# Designing a nanobody against a Roseovarius NTF2 family protein

The target is a nuclear transport factor 2 family protein, or possibly one domain of it, from an unclassified Roseovarius: MSEDDFTEDMLNDMLSAFNEHDLDRVMSYFAEDAVMIAPAGNNQAGTPIKGREAIASAFSNRFSQQPDVAWNEAVSFLSGNRAYTSWRVQTPSAGIDIKGCDVWTFRNGKVVEKDVYYKG

The starting binder is a nanobody: QVQLVESGGGLVQAGGSLRLSCAASGFTLGSFPSYWYRQAPGKEREWVAAIFRKPGSTRYADSVKGRFTISRDNAKNTVYLQMNSLKPEDTAVYYCNVRVDEGGRLSEFYWGQGTQVTVSA

In silico complex, binder last:
Amino acid sequence: MSEDDFTEDMLNDMLSAFNEHDLDRVMSYFAEDAVMIAPAGNNQAGTPIKGREAIASAFSNRFSQQPDVAWNEAVSFLSGNRAYTSWRVQTPSAGIDIKGCDVWTFRNGKVVEKDVYYKG
Amino acid sequence: QVQLVESGGGLVQAGGSLRLSCAASGFTLGSFPSYWYRQAPGKEREWVAAIFRKPGSTRYADSVKGRFTISRDNAKNTVYLQMNSLKPEDTAVYYCNVRVDEGGRLSEFYWGQGTQVTVSA
Repeated sequence: MSEDDFTEDMLNDMLSAFNEHDLDRVMSYFAEDAVMIAPAGNNQAGTPIKGREAIASAFSNRFSQQPDVAWNEAVSFLSGNRAYTSWRVQTPSAGIDIKGCDVWTFRNGKVVEKDVYYKG
Repeated sequence: QVQLVESGGGLVQAGGSLRLSCAASGFTLGSFPSYWYRQAPGKEREWVAAIFRKPGSTRYADSVKGRFTISRDNAKNTVYLQMNSLKPEDTAVYYCNVRVDEGGRLSEFYWGQGTQVTVSA
């Protein structure tokens, strides 16, 4: 067992950081070459956002535009270098209330992929 | 049971000030983010301000920046909205809201019943 494994405690802290809109703490868990696959758009496979800097900009914009966004009812499980988190994302000011999930991939204690799905 | 009760609304002339209070029972406010929203007649409810758990972490809608201040008094288990330099367009019912996180699945937003603020020209 490597000390570099991504743990359940790390995942829970990152989710807490999302709900505090603590961008620095969120991004501390992301690898420089990470990819986030956004769930919306015309592409059936989602829209890739490549690199830590681009991902940080996307989260920063989300927090700025949706200051009351929260991921509620979160449930996670991990298996090896993968994880699944289901949630209910709510932004009351924008009328957003969507169940969805993230499929995570980790490498060396960092997120390398965040694949996002909305219940459609 | 979680309850939020807003108070401090009323009628005030433009340029005046009011302080709204949101008293919480059934949980400790300082452990969770708190928000103020408002809804004018015939309009959508809009977000006004947020205060997060981390000290100094506050956010404001552009329309109220520099005029409104959100704060929390943990000893009184109360969130406040200090509203200065009030304008007629600030007229609305103001709602307190808290995101309560009691173990993931039990996380949700709780709303107060609202307090009316009316700003006369």

The site spans the target's N19 to D22, the stretch from P67 to V75, and nearby F63, Q90, P92 and S93. The binder meets it with its three CDR loops and the framework residues Y37, W47 and W111. Numbering runs sequentially along each chain, without an antibody scheme.

All structures and binding effects here are computed, not measured. Each mutant makes its changes on the template, the best binder so far.

1. Y35Q with R105Q is predicted to be a large regression from the template. The binder's Y35, in CDR1, lies against target D68, and R105, in CDR3, rests on target V75. With glutamine at both, the model cannot place the binder reliably. Both substitutes offer less surface for packing, but either could be responsible.

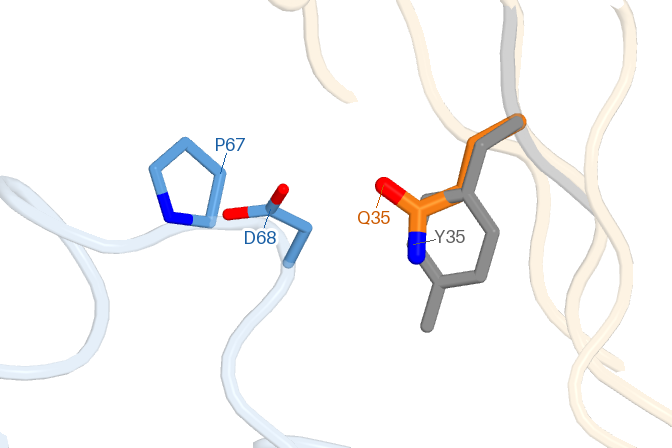
Y35Q near target P67 and D68, with the mutant overlaid on the earlier pose, the old side chain gray, the new one orange and target residues blue. The close-ups each come from a single predicted structure, whose polar contacts are dashed; a bond that most other predictions lack is treated as absent in the text.

2. Y35R with F52N sends predicted binding sharply downward. The template's Y35 touches target D68, while F52, in CDR2, sits against target E20 and H21. Arginine might seem a natural partner for D68, yet no dependable binding mode emerges. Two aromatic rings go at once, so neither change can be judged alone.

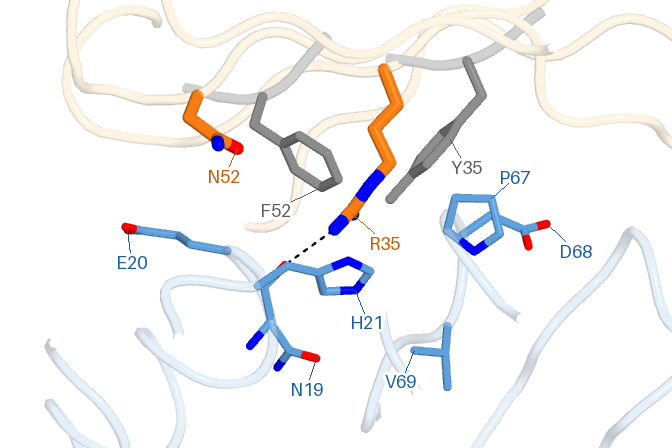
F52N and Y35R, with target N19, E20, H21, P67, D68 and V69.

3. The binder with R99I and E108Q is expected to underperform the template badly. In CDR3, R99 rests against target N19 and A70 and hydrogen-bonds to N72 and the W71 backbone, whereas E108 only grazes N72. The mutant's placement is uncertain. An isoleucine side chain cannot make hydrogen bonds, so R99I is the likelier cause.

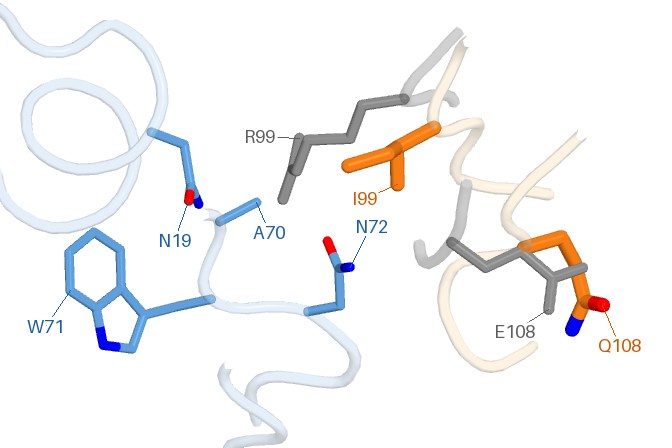
R99I and E108Q overlaid on the earlier pose, near target N19, A70, W71 and N72.

4. With R59L and F109L, modelled binding comes out much weaker than the template's. The binder's R59, in CDR2, just brushes target H21, but F109, in CDR3, nestles against A70, Q90 and P92. No convincing complex forms. Leucine keeps the hydrophobic character of F109 without its broad, flat face, which may matter, though R59L could contribute too.

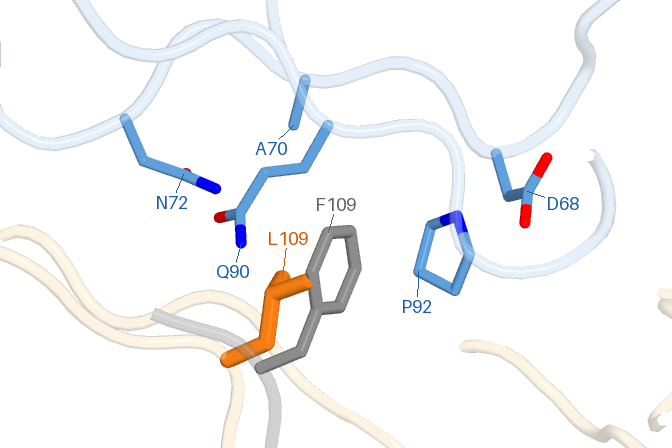
F109L beside target D68, A70, N72, Q90 and P92.

5. The R53S mutant is predicted to be by far the weaker binder. In the template's CDR2, R53 lies along target E20, forms a salt bridge with it and adds a backbone hydrogen bond. Serine is short and uncharged, and this change alone leaves the model unsure where the binder sits. The charge pair is probably an anchor.

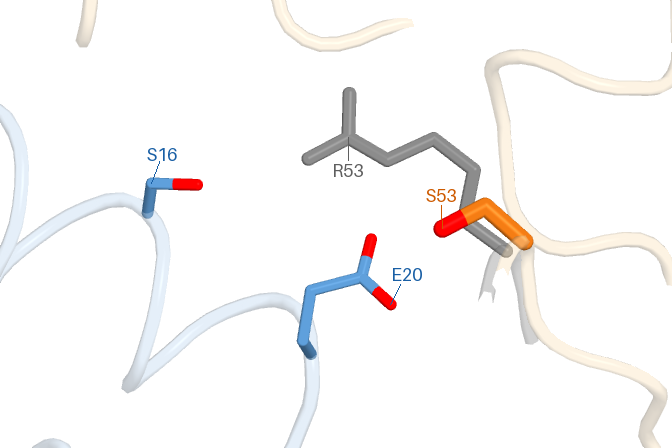
R53S overlaid on the earlier pose, near target S16 and E20.

6. F52Y is a predicted improvement on the template. The binder's phenylalanine lies against target E20 and H21. Tyrosine keeps the H21 contact, gives up E20 and hydrogen-bonds to the backbone of target P67. Elsewhere, binder R53 loses its backbone hydrogen bond to E20, and S107 leaves target N72. Adding a hydroxyl while keeping the ring apparently outweighs those losses, and this mutant becomes the template.

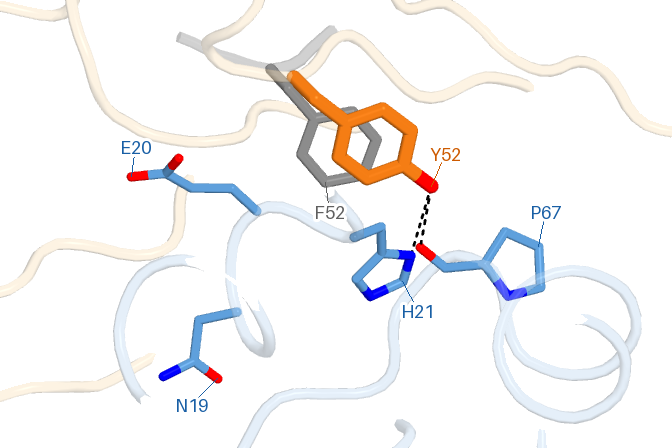
F52Y with target N19, E20, H21 and P67.

7. For P33R with R99P, computed binding falls steeply. The binder's P33, in CDR1, makes only glancing contact with target N19, while R99 supplies hydrogen bonds to W71 and N72. The model finds no trustworthy arrangement. Proline cannot replace those bonds and may distort CDR3, and removing the proline at 33 could also reshape CDR1.

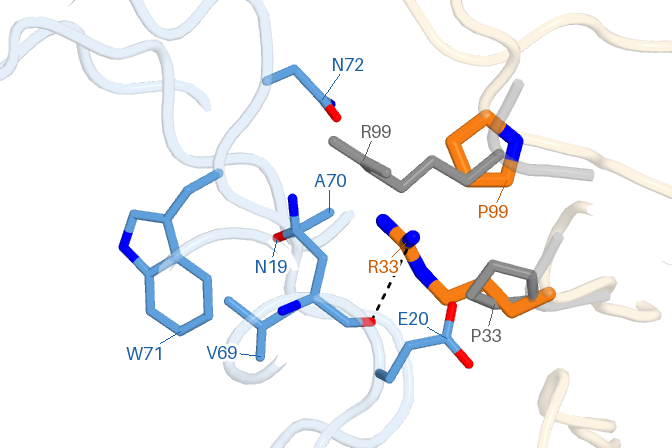
R99P and P33R, with target N19, E20, V69, A70, W71 and N72.

8. The binder with F109D is expected to fall far short of the template. Its ring against target A70, Q90 and P92 becomes a small carboxylate, and the docking turns unreliable. This single change isolates the position. A largely nonpolar patch, with acidic target D68 nearby, is plausibly a poor home for a negative charge.

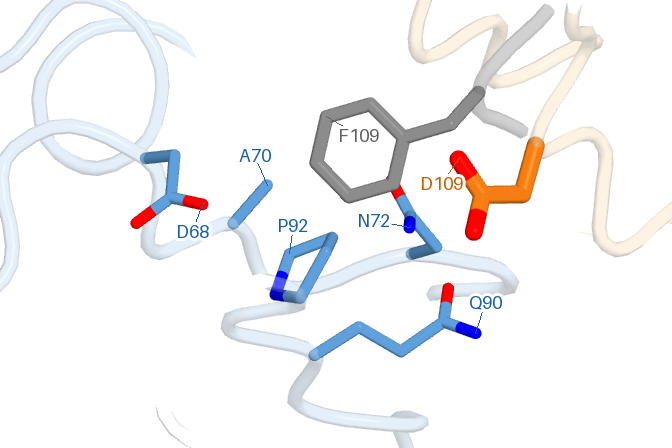
F109D beside target D68, A70, N72, Q90 and P92.

9. With R59L and G104V, predicted binding is much weaker. In this template, R59 rests on target F63 and hydrogen-bonds to its backbone, whereas leucine touches P67 instead. G104, in CDR3, pairs backbone to backbone with target E73 and A74, whereas valine merely leans on A74. Both changes trade hydrogen bonds for packing, and their costs cannot be separated.

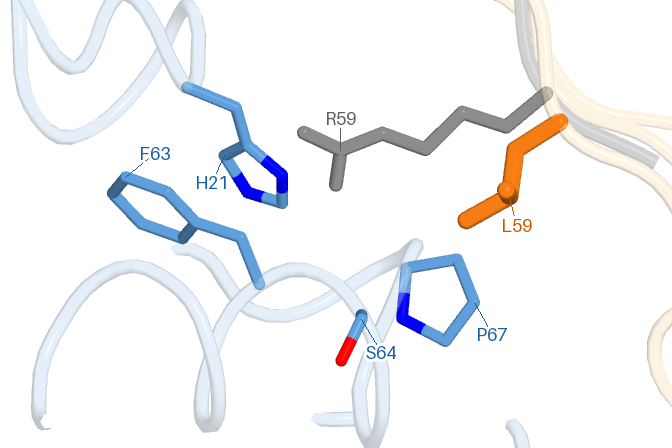
R59L with target H21, F63, S64 and P67.

10. The mutant carrying K54L and R99F is modelled as much the weaker binder. K54, in CDR2, has only slight contact with target D22 in this template, while R99 bonds to target W71 and N72. No clear placement survives. Phenylalanine supplies bulk without hydrogen-bond donors, a likely problem at 99, though losing the lysine's charge may also hurt.

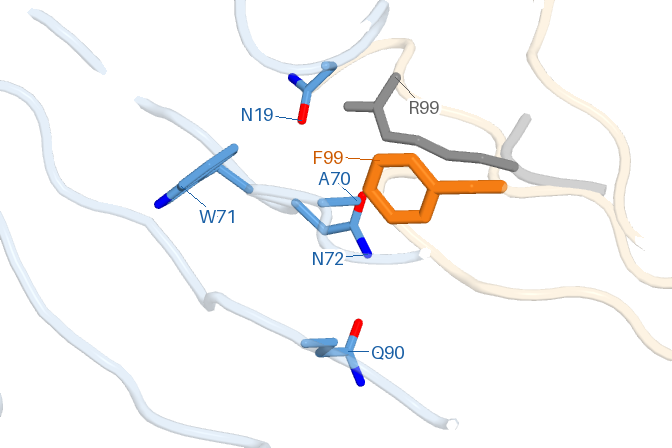
R99F overlaid on the earlier pose, near target N19, A70, W71, N72 and Q90.

11. R105G with F109I is a major predicted setback. Glycine removes the side chain that covers target V75, and isoleucine replaces the ring against target A70, Q90 and P92. The model cannot settle on a complex. A branched side chain may fit that patch poorly, but two CDR3 contacts are disturbed together.

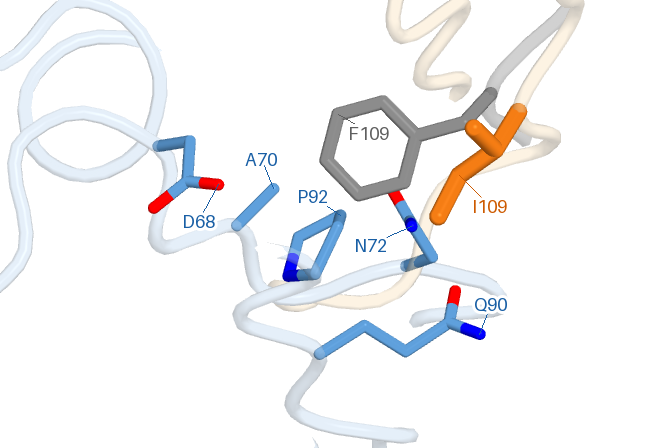
F109I overlaid on the earlier pose, near target D68, A70, N72, Q90 and P92.

12. R53Y with F109L takes predicted binding a long way down. The template's R53 forms a salt bridge with target E20 but also sits near the like charge of target R25. Tyrosine would remove both attraction and repulsion, while leucine shrinks the surface offered to target A70, Q90 and P92. The resulting geometry is too uncertain to apportion blame.

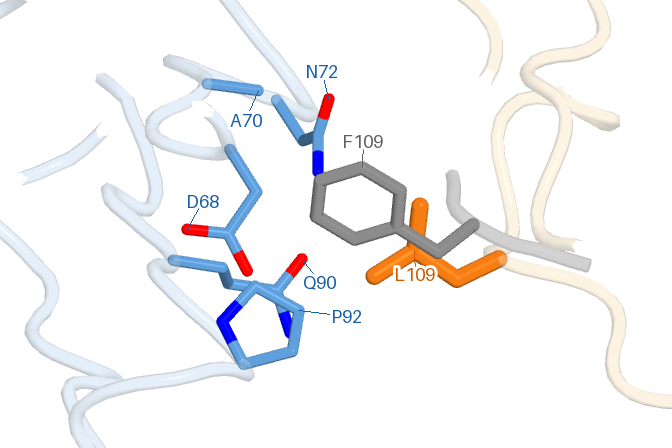
F109L overlaid on the earlier pose, near target D68, A70, N72, Q90 and P92.

13. The binder with S57N and E108A is predicted to outbind the template. In CDR2, S57 has no lasting contact, and asparagine just reaches target E20 and H21. Position 108 skims target N72 before and after. These faint contacts do not explain the gain, though shedding a negative charge near an acidic target could help. Both changes enter the template, with the credit unresolved.

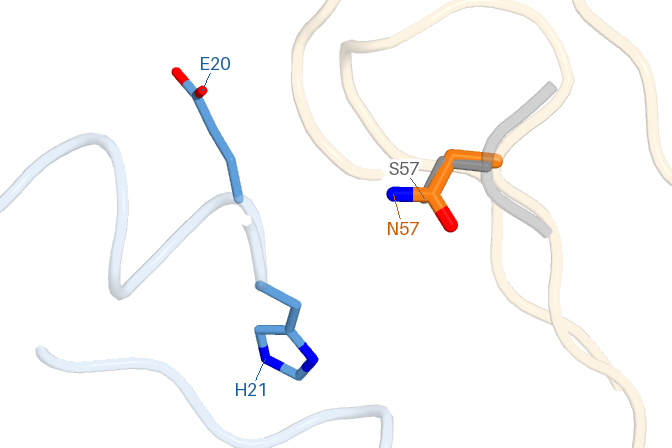
S57N near target E20 and H21.

14. With R105I, computed binding comes out far below the template's. The arginine covers target V75, but isoleucine only brushes N12 and A74. Binder R99 also loses its hydrogen bond to the target's W71 backbone, and G104 loses its bond to A74. Binder W47 gains contact with target D68, while R53 nears the like-charged target R25. The long arginine seems to help seat the whole CDR3 loop.

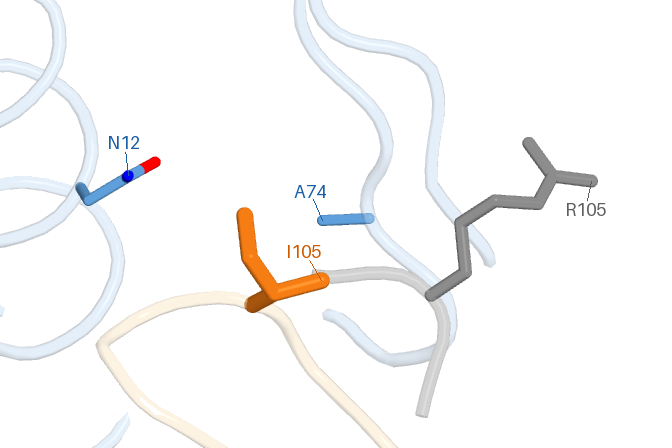
R105I near target N12 and A74, with the old binder overlaid on the new pose.

15. The G104W mutant is predicted to be the weaker binder. Glycine makes a backbone hydrogen bond with target A74, and tryptophan exchanges it for packing against V75. Binder R53 also moves close to the positive charge of target R25. Valine lost the backbone pairing too, suggesting that the loop needs glycine's small size or flexibility to approach this closely.

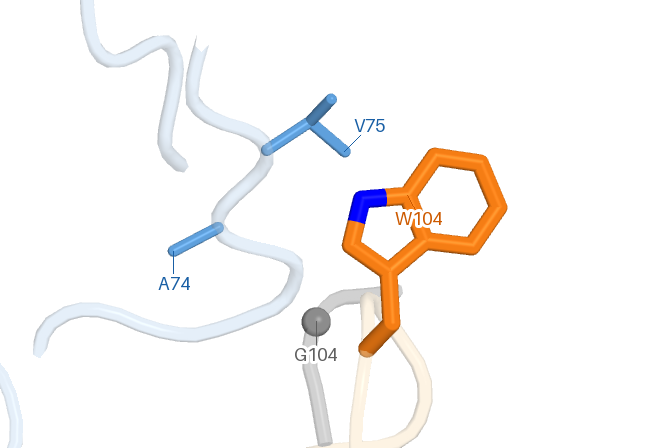
G104W beside target A74 and V75.

16. K54R with A108E is a large predicted step backward. K54 now both packs against target D22 and forms a salt bridge with it, and arginine keeps only the bridge. Glutamate returns to 108 and, like alanine, hardly touches target N72. The lost packing or the restored negative charge could be at fault, and the template stays as it is.

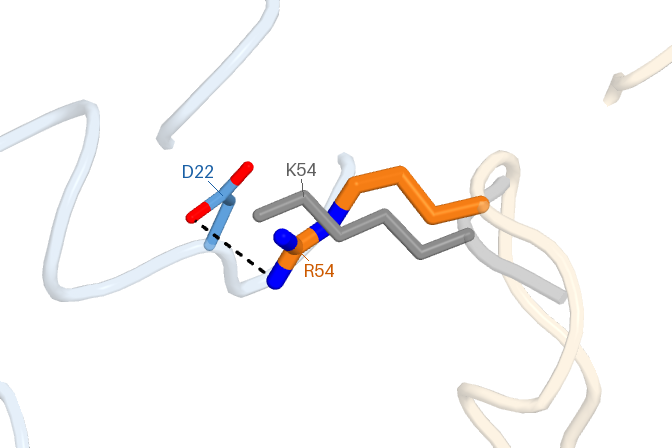
K54R beside target D22.

The best design is the mutant from step 13, carrying F52Y, S57N and E108A: QVQLVESGGGLVQAGGSLRLSCAASGFTLGSFPSYWYRQAPGKEREWVAAIYRKPGNTRYADSVKGRFTISRDNAKNTVYLQMNSLKPEDTAVYYCNVRVDEGGRLSAFYWGQGTQVTVSA

It is predicted to bind far better than the starting nanobody, and its interface is modelled with confidence.

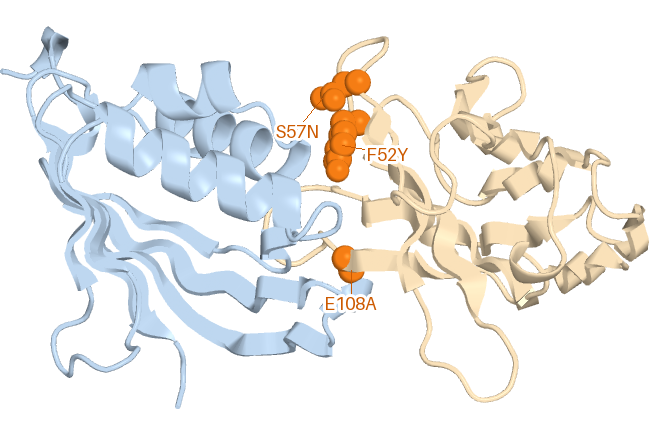
The final complex, with the target pale blue, the binder pale orange and side chains that differ from the start as orange spheres.

For this target, the predictions favor positive side chains facing its acidic residues, with binder R53 on E20 and K54 on D22. Beside them, tyrosine at 52 offers a ring for packing on target H21 and a hydroxyl for polar contact, hydrogen-bonding to H21 and the P67 backbone. Asparagine at 57 and alanine at 108 are favored as a pair.

In CDR3, the models favor arginine at 99 for hydrogen bonds to target W71 and N72, although it is only ever replaced alongside another change. They also favor glycine at 104 for backbone pairing with A74, arginine at 105 over V75, and phenylalanine at 109 on A70, Q90 and P92. Binder S107 bonds to the target's E73 backbone, and aromatic Y35, Y37, W47 and W111 cover target P67, D68 and P92. Of these last five binder positions, only 35 is tested, and never alone.

The predictions argue against a short neutral residue at 53, bulk at 104, isoleucine at 105 and a negative charge at 109. More broadly, they discourage trading a hydrogen bond or salt bridge for extra hydrophobic surface.